The target is NADH dehydrogenase subunit E from Halanaerobium, or possibly a single domain of it. The site in question spans a set of beta strands, one face of a neighboring helix and the loops nearby, and the binder is a nanobody.

Target sequence: MDEIIICVGSSCHLKGAEKVIEIFKEEKAKNNLDNIKISGSFCQGNCTEGVNIEINGQKIEAVNEENAGKIFKKHLLSDQNE

Starting nanobody: QLQLVETGGGLVKPGGSLRLSCVVSGFTISGYTMAWVRQAPGKELEWVSPIYVRLDFDIYEDSVKGRFTISTDNAKNTLYLQMSSLKPEDTAVYYCAREKGYLGSRIADHWGQGTQVTVSS

The two are predicted to dock like this:
Amino acid sequence: MDEIIICVGSSCHLKGAEKVIEIFKEEKAKNNLDNIKISGSFCQGNCTEGVNIEINGQKIEAVNEENAGKIFKKHLLSDQNE
Amino acid sequence: QLQLVETGGGLVKPGGSLRLSCVVSGFTISGYTMAWVRQAPGKELEWVSPIYVRLDFDIYEDSVKGRFTISTDNAKNTLYLQMSSLKPEDTAVYYCAREKGYLGSRIADHWGQGTQVTVSS
């Protein structure tokens, strides 16, 4: 089971967290990835460069609506090419 | 007239389970962020689990993560909280609330009356 945790709160809202959530949910549905859990955590005030997320325990910073799709594909779809 | 009505509270032993329900009228929950919020005796409000209903995206307070599950039945306009592995520290009045503004704001504009959950041996 793959797990994605997206930071939410005032700082992450200003950096586009809701748009990042939408993109990740769309990618999950489009690729029929039923074994991915997407949930949130309360922001600790460190989303200075963009939205902070965690994919399977790996922290990824500076996520935004421009790179979210690419990050999703890199971390969750790249296994098909390896 | 907006109305949020919580049910399902009660007395339960440690390790037990309860399911809370919140029946909503006057607005459609799928357009909003909803939340379960609790207040233990003499303590401040604690946002247990907000949910952005439109996207089925939820957040859990660290102390309940893995033990509580928020869900919705949009056809019944109803919000649920499944509680398991209950501890005495979970004793509180549990409120259903509609969150105002952005997801995770911890600001509510409408509240239910609350339902008492008591976890005691």
């Amino acid at each position: 089971m793959d797990e994605i945790i997206i930071c939410v709160g005032s700082s992450c809202h200003l950096k586009g967290a809701e748009k990042v959530i939408e993109i990740f949910k769309e990618e999950k549905a489009k690729n029929n990835l039923d074994n991915i859990k997407i949930s949130g955590s309360f922001c600790q005030g460190n989303c200075t460069e963009g939205v902070n997320i965690e994919i399977n325990g790996q922290k990824i910073e500076a996520v935004n609506e421009e790179n979210a799709g690419k990050i999703f594909k890199k971390h969750l779809l790249s296994d098909q090419n390896e | 007239q907006l109305q949020l009505v919580e049910t399902g509270g009660g007395l339960v032993k440690p390790g037990g389970s309860l399911r809370l329900s919140c029946v909503v009228s006057g607005f459609t929950i799928s357009g909003y962020t909803m939340a379960w919020v609790r207040q233990a005796p003499g303590k401040e409000l604690e946002w247990v689990s907000p949910i952005y209903v439109r996207l089925d995206f939820d957040i859990y307070e660290d102390s309940v993560k893995g033990r509580f599950t928020i869900s919705t039945d949009n056809a019944k306009n109803t919000l649920y909280l499944q509680m398991s592995s209950l501890k005495p520290e979970d004793t509180a009045v549990y409120y259903c609330a509609r969150e105002k503004g952005y997801l995770g704001s911890r600001i509510a504009d409408h509240w239910g009356q609350g339902t008492q959950v008591t976890v005691s041996s």

Every structure here is predicted, and every effect comes from a computed assessment of the interface rather than a measurement. Residues are numbered sequentially along each chain, not by an antibody scheme. Each variant is made from the running best and compared with it.

The first change is Ile59Tyr, in the nanobody's CDR2 loop, where the isoleucine lies against the target's Val8, Gly40, Ser41 and Phe42. It is predicted to be harmless, with no gain, so the starting design stays. Tyrosine keeps these contacts except Ser41, while the binder's Pro50 loses touch with Phe42 and its Phe57 with the target's Lys25. The larger ring seems to fit after some adjustment.

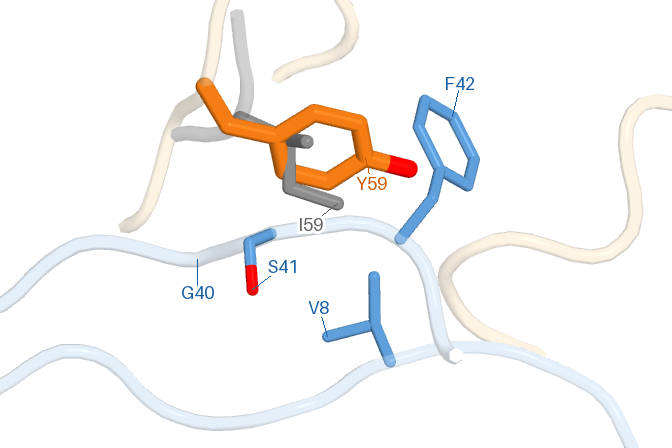
Ile59Tyr, with the old side chain in gray, the new one in orange, and the target's Val8, Gly40, Ser41 and Phe42 in blue. Each close-up shows one of several predicted models, with close polar atoms joined by dashes; the discussion ignores those that don't recur across predictions.

Arg54Lys alters a CDR2 residue that forms a salt bridge with Glu22 on the target's helix. The variant comes out level in the prediction and is set aside. Lysine makes no lasting contact with the target, which suggests that a fixed salt bridge is dispensable, at least while the positive charge remains.

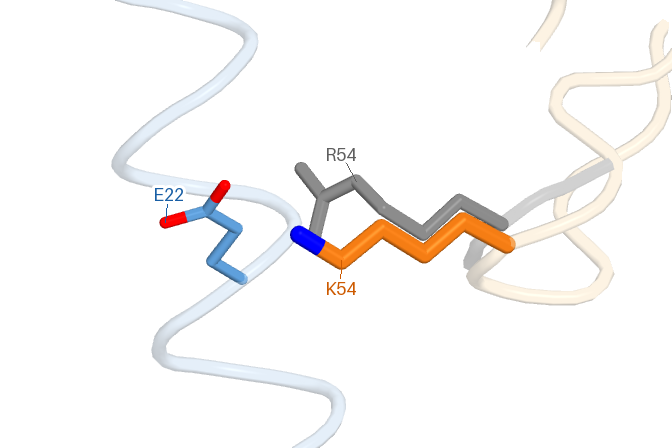
Arg54Lys beside the target's Glu22.

Arg54Asn replaces the same partner of Glu22 with a short, neutral amide. This is a poorer predicted binder, and it cannot be placed reliably on the target. Taken together with lysine, it hints that a long, positive side chain matters near this acidic part of the helix.

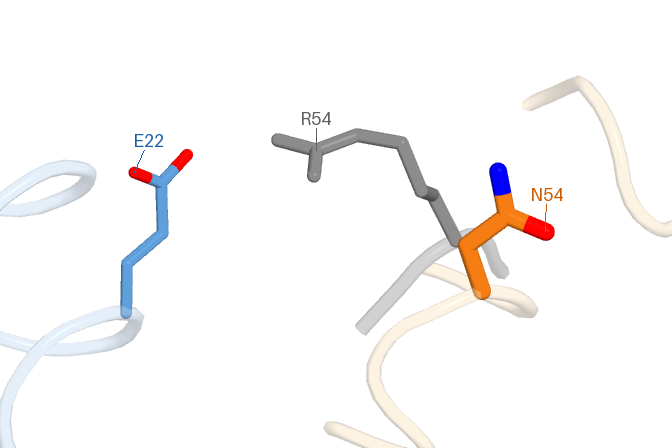
Arg54Asn, shown with the target's Glu22.

Asp58Leu changes a CDR2 residue whose backbone forms a hydrogen bond with the backbone of the target's Gly40. The prediction is essentially unchanged, and the change is not kept. Leucine makes the same bond, as might be expected of a contact that involves only main-chain atoms.

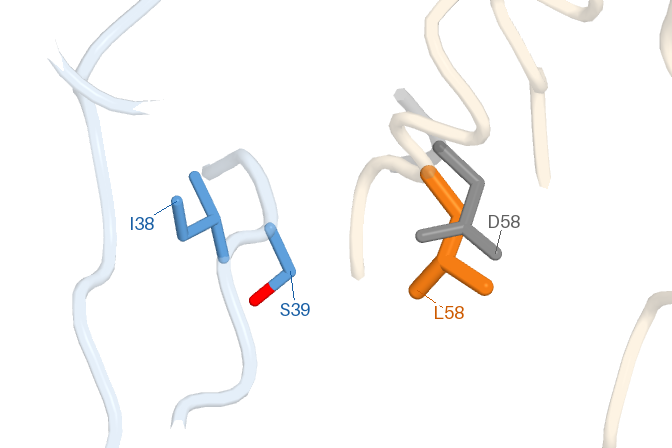
Asp58Leu near the target's Ile38 and Ser39.

In CDR3, Tyr102His swaps the ring that rests on the target's Gly9, Ser10 and His13. It is predicted to be neutral, leaving the starting design as the running best. Histidine reaches the same residues, so a smaller, more polar ring appears to serve equally well.

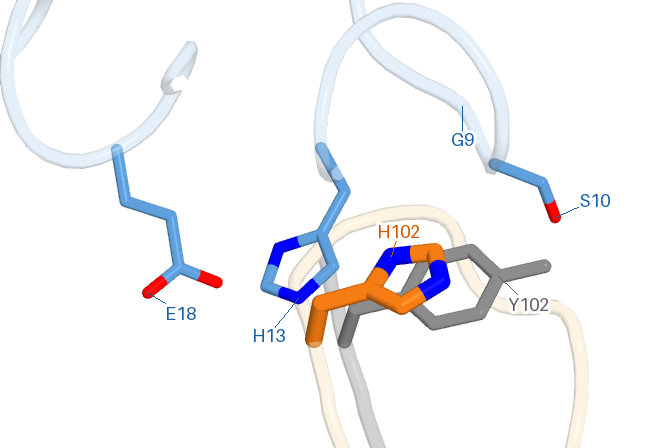
Tyr102His with the target's Gly9, Ser10, His13 and Glu18.

Tyr52Leu + Asp58Asn combines two CDR2 changes. The tyrosine only grazes the target's Glu18, and the aspartate holds the backbone bond to Gly40. The pair comes out ahead in the prediction and becomes the running best. Leu52 settles against Glu18, and Asn58 preserves the bond. A better fit at 52 could be responsible, as could shedding a negative charge near an acid-rich target, but neither change is tested alone.

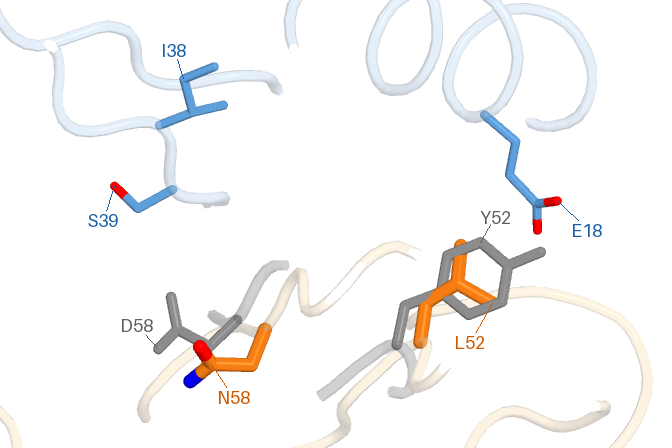
Tyr52Leu + Asp58Asn with the target's Glu18, Ile38 and Ser39.

Pro50Ser, at the start of CDR2, replaces a proline that sits against the target's Phe42. The change is predicted to be helpful and is carried forward. Serine itself hardly reaches Phe42, but the binder's framework residue Trp47 now meets that ring, and its Lys65 gains a salt bridge to the target's Glu3. The smaller, less constrained residue may let the framework move closer.

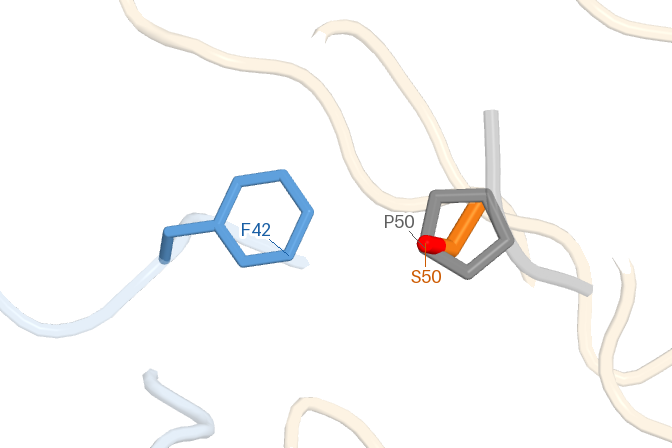
Pro50Ser next to the target's Phe42.

Ile59Tyr + Leu103Lys changes two residues that touch the target's Val8: Leu103 from CDR3, and Ile59, which also covers Gly40 through Phe42. The variant falls far behind in the prediction, with no dependable bound arrangement. A charged lysine beside nonpolar Val8 is a plausible cause, since Ile59Tyr alone was tolerated. That was in the starting design, however, so the blame cannot be assigned cleanly.

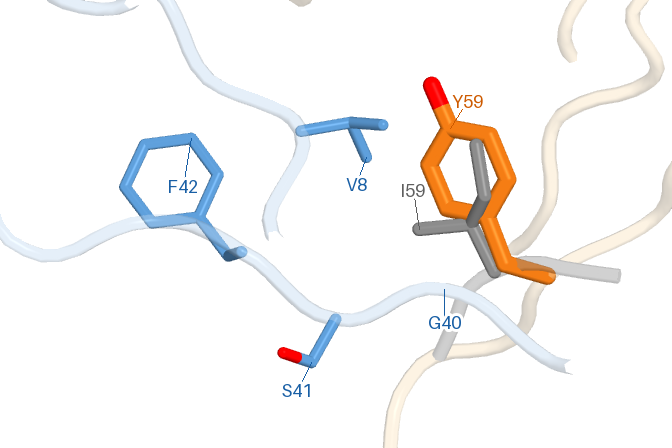
The Ile59Tyr change of this pair, with the target's Val8, Gly40, Ser41 and Phe42.

Arg106Leu removes a CDR3 arginine that leans on the target's Phe42 and donates a hydrogen bond to the backbone of Cys43. The result is a much poorer predicted binder. Leucine finds no stable contact, and the binder also loses the contact of Ile59 with Val8 and the salt bridge from Lys65 to Glu3. Arginine's reach and polar tip probably help hold this side of the nanobody in position.

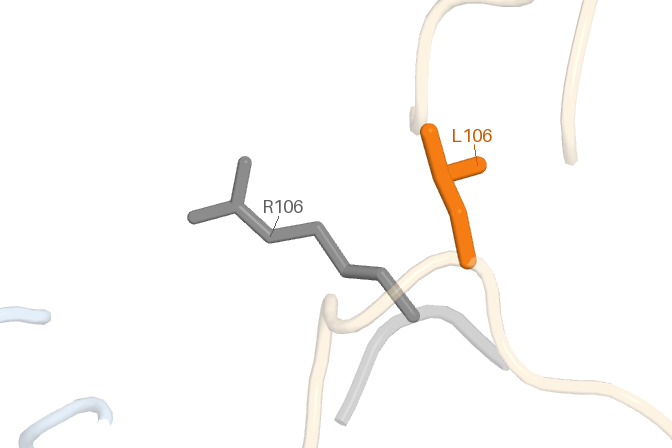
Arg106Leu, with the old binder laid onto the new pose and no target residue close enough to draw.

Asn58Pro returns to the residue whose backbone pairs with the target's Gly40. This variant is a better predicted binder and takes over as the running best. Proline retains the hydrogen bond and adds contact with the target's Ser39. Elsewhere, the binder's Lys65 comes against the target's Ile5, while its Tyr102 gives up a contact with Leu14. Proline has no amide hydrogen but can still accept a bond through its carbonyl, and its ring may hold the backbone in a shape suited to the target strand.

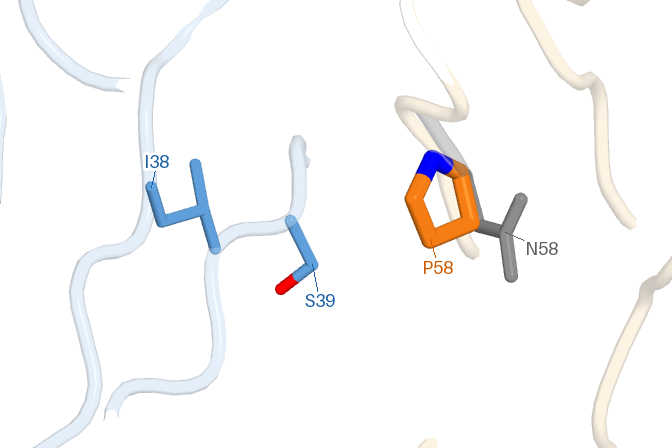
Asn58Pro alongside the target's Ile38 and Ser39.

Tyr102Ile puts a branched aliphatic side chain in place of the ring, which now touches the target's Gly9 and Ser10. It is predicted to be harmless but no better, so tyrosine stays. Isoleucine contacts His13 instead, suggesting that this part of the target offers alternative resting places of similar value.

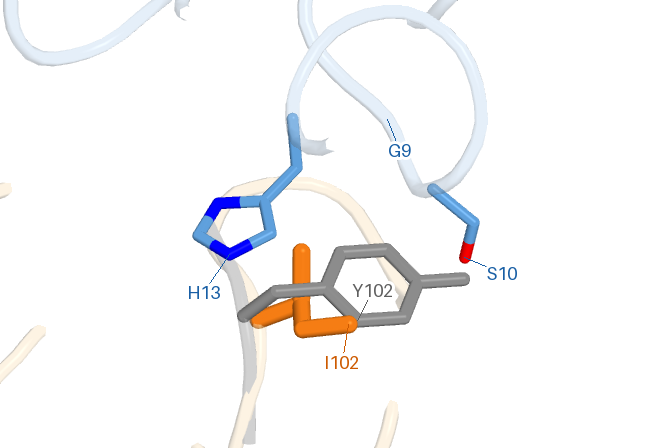
Tyr102Ile with the target's Gly9, Ser10 and His13.

Leu55Tyr enlarges a CDR2 residue that lies against the target's Glu22 and bonds to Lys25 through its own backbone. The variant comes out behind in the prediction. The backbone bond survives, but the side-chain contact with Glu22 disappears, along with the salt bridge from neighboring Arg54. Since Arg54Lys lost that bridge without penalty, a poor fit of the ring against the helix may be the more important problem.

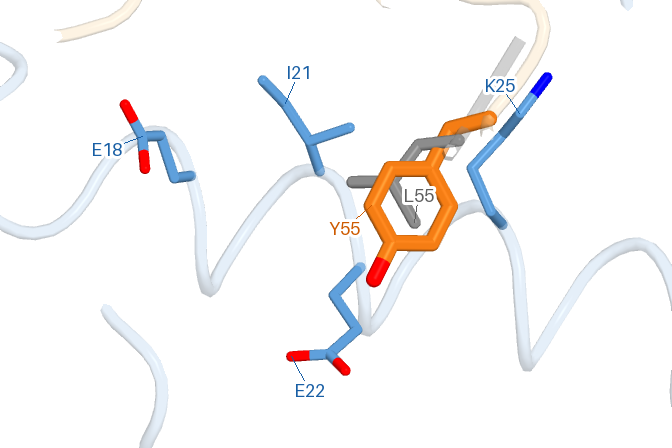
Leu55Tyr facing the target's Glu18, Ile21, Glu22 and Lys25.

Tyr102His comes up again, this time in a running best whose tyrosine touches Gly9 and Ser10 of the target. The two designs come out about even in the prediction, and the change is dropped. Histidine holds only Ser10, so the contact with Gly9 seems to count for little.

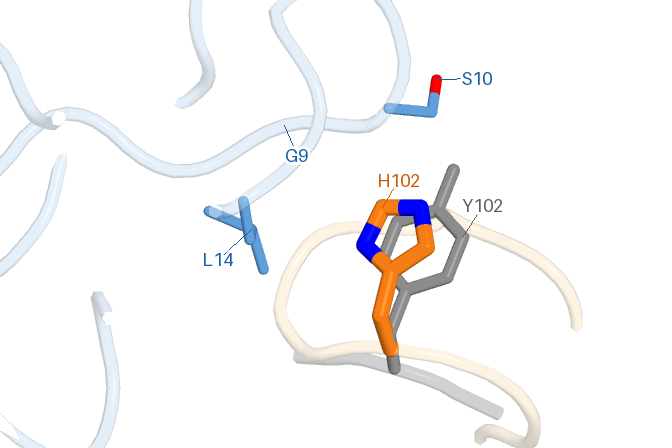
Tyr102His near the target's Gly9, Ser10 and Leu14.

Leu52Phe + Phe57Ile changes two very differently placed CDR2 residues. Leu52 by now has no persistent target contact, whereas Phe57 sits between helix and strands, among the target's Ile6, Val8, Ile21, Lys25, Ile38, Ser39 and Gly40. The combination is predicted to be harmful. Phe52 gains no steady contact, Ile57 fails to reach Ile6, Val8 and Gly40, and the binder's Asp56 loses its backbone bond to Lys25. An underfilled pocket at 57 is the likeliest explanation, though the two changes are not separated.

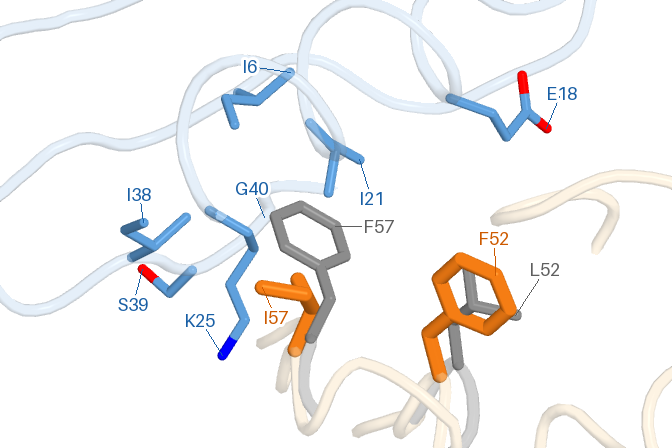
Leu52Phe + Phe57Ile among the target's Ile6, Glu18, Ile21, Lys25, Ile38, Ser39 and Gly40.

Ile59Asp places a carboxylate where isoleucine covers the target's Val8 and Gly40 through Phe42. This is a far poorer predicted binder, for which no trustworthy pose emerges. Burying a charge against a largely nonpolar patch would cost it its surrounding water with little in return, which could explain why aspartate fares so differently from the lone tyrosine change.

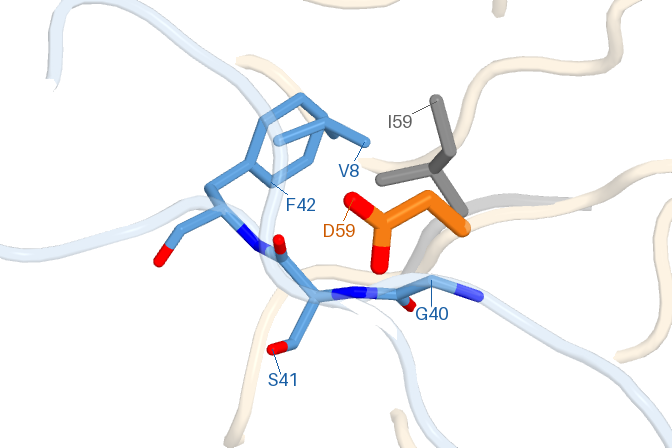
Ile59Asp laid onto the earlier design's pose, with the target's Val8, Gly40, Ser41 and Phe42.

Phe57Val + Ile59Tyr alters both the ring between helix and strands and the isoleucine over the target's Val8 and Phe42. The prediction puts it far behind the running best. Val57 touches only Ile21 and Ser39, and Tyr59 only Gly40. The binder also loses the contact of Trp47 with Phe42 and the backbone bonds from Asp56 to Lys25 and from Tyr60 to Gly40. The center of the interface appears to loosen, perhaps because valine is too small, or because tyrosine fits less well in this setting.

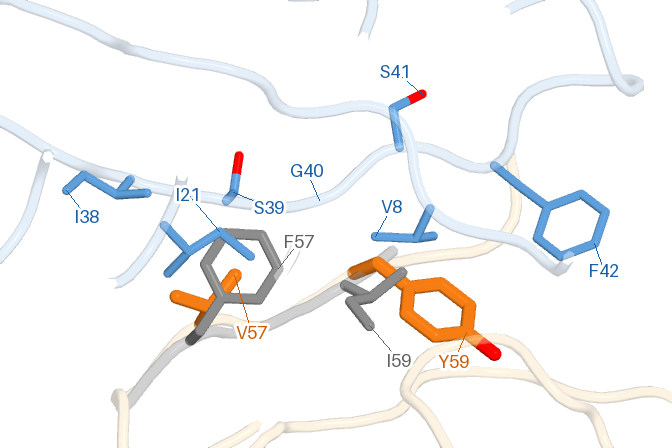
Phe57Val + Ile59Tyr with the target's Val8, Ile21 and the strand from Ile38 to Phe42.

Tyr102Phe takes the hydroxyl off the ring beside the target's Gly9 and Ser10. It makes no appreciable difference to the prediction and is not adopted. Phenylalanine keeps both contacts and adds His13, so the hydroxyl looks unnecessary.

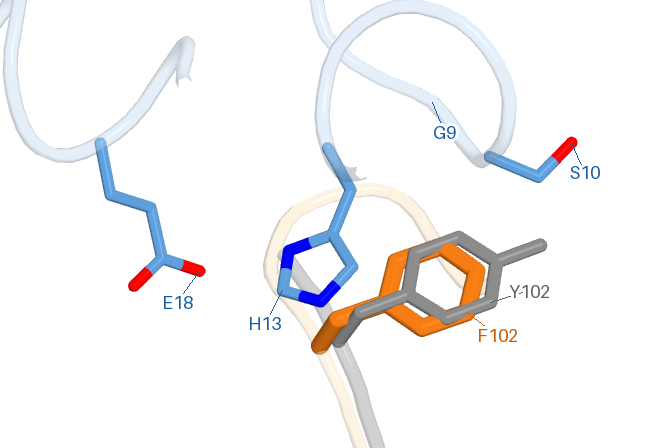
Tyr102Phe beside the target's Gly9, Ser10, His13 and Glu18.

Leu103Ile moves the branch point of the CDR3 side chain that touches the target's Val8. The change is predicted to be harmless, and the running best stands. Isoleucine meets Val8 too, consistent with a spot that accepts either shape of medium-sized hydrophobic residue.

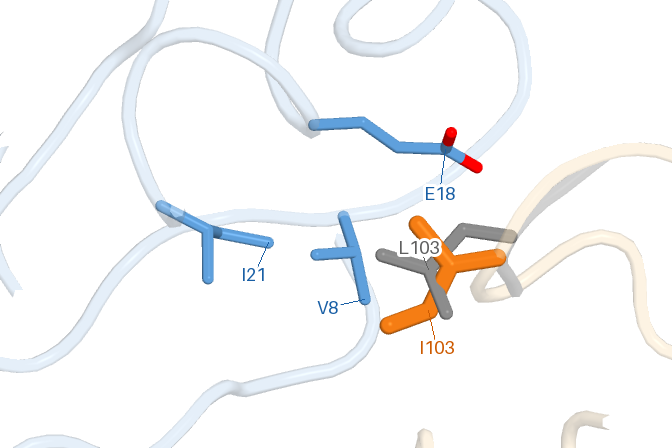
Leu103Ile with the target's Val8, Glu18 and Ile21.

The best design overall carries Pro50Ser + Tyr52Leu + Asp58Pro, with position 58 reached by way of asparagine. It is a far better predicted binder than the start, although confidence in its modelled interface is only moderate.

Final sequence: QLQLVETGGGLVKPGGSLRLSCVVSGFTISGYTMAWVRQAPGKELEWVSSILVRLDFPIYEDSVKGRFTISTDNAKNTLYLQMSSLKPEDTAVYYCAREKGYLGSRIADHWGQGTQVTVSS

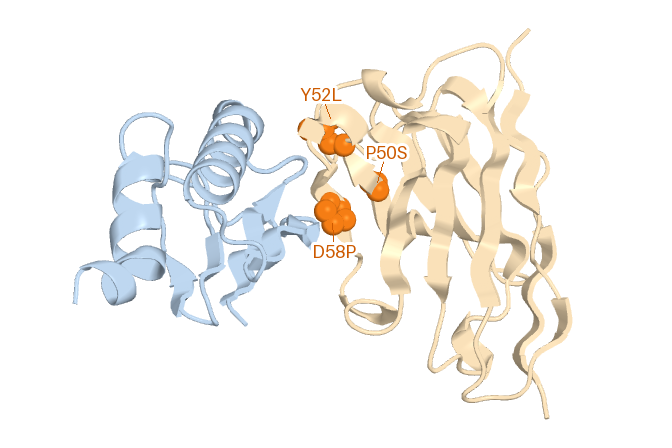
The whole final complex, with the target in pale blue, the binder in pale orange and the side chains that differ from the start as orange spheres.

For this target, the predictions favor an interface built around CDR2 and the adjoining framework. The binder's Phe57 fills the hydrophobic space between helix and strands, Ile59 covers the target's Val8 and Phe42, and the backbones of residues 58 and 60 pair with the target's Gly40. Proline is the preferred residue of those tried at 58. Serine is favored over proline at 50, apparently because it lets the binder's Trp47 reach Phe42. Leucine at 52 belongs to a favorable pair of changes, but its own contribution is unknown.

Around that center, the predictions favor a long, positive side chain at 54 and leucine at 55 facing the target's Glu22, leucine or isoleucine at 103 against Val8, and arginine at 106 beside Phe42. Position 102 is permissive, accepting tyrosine, histidine, phenylalanine or isoleucine. The single changes to avoid are aspartate at 59 and leucine at 106 above all, followed by asparagine at 54 and tyrosine at 55. Smaller side chains at 57 and lysine at 103 also look unfavorable, though the evidence for those comes only from paired changes.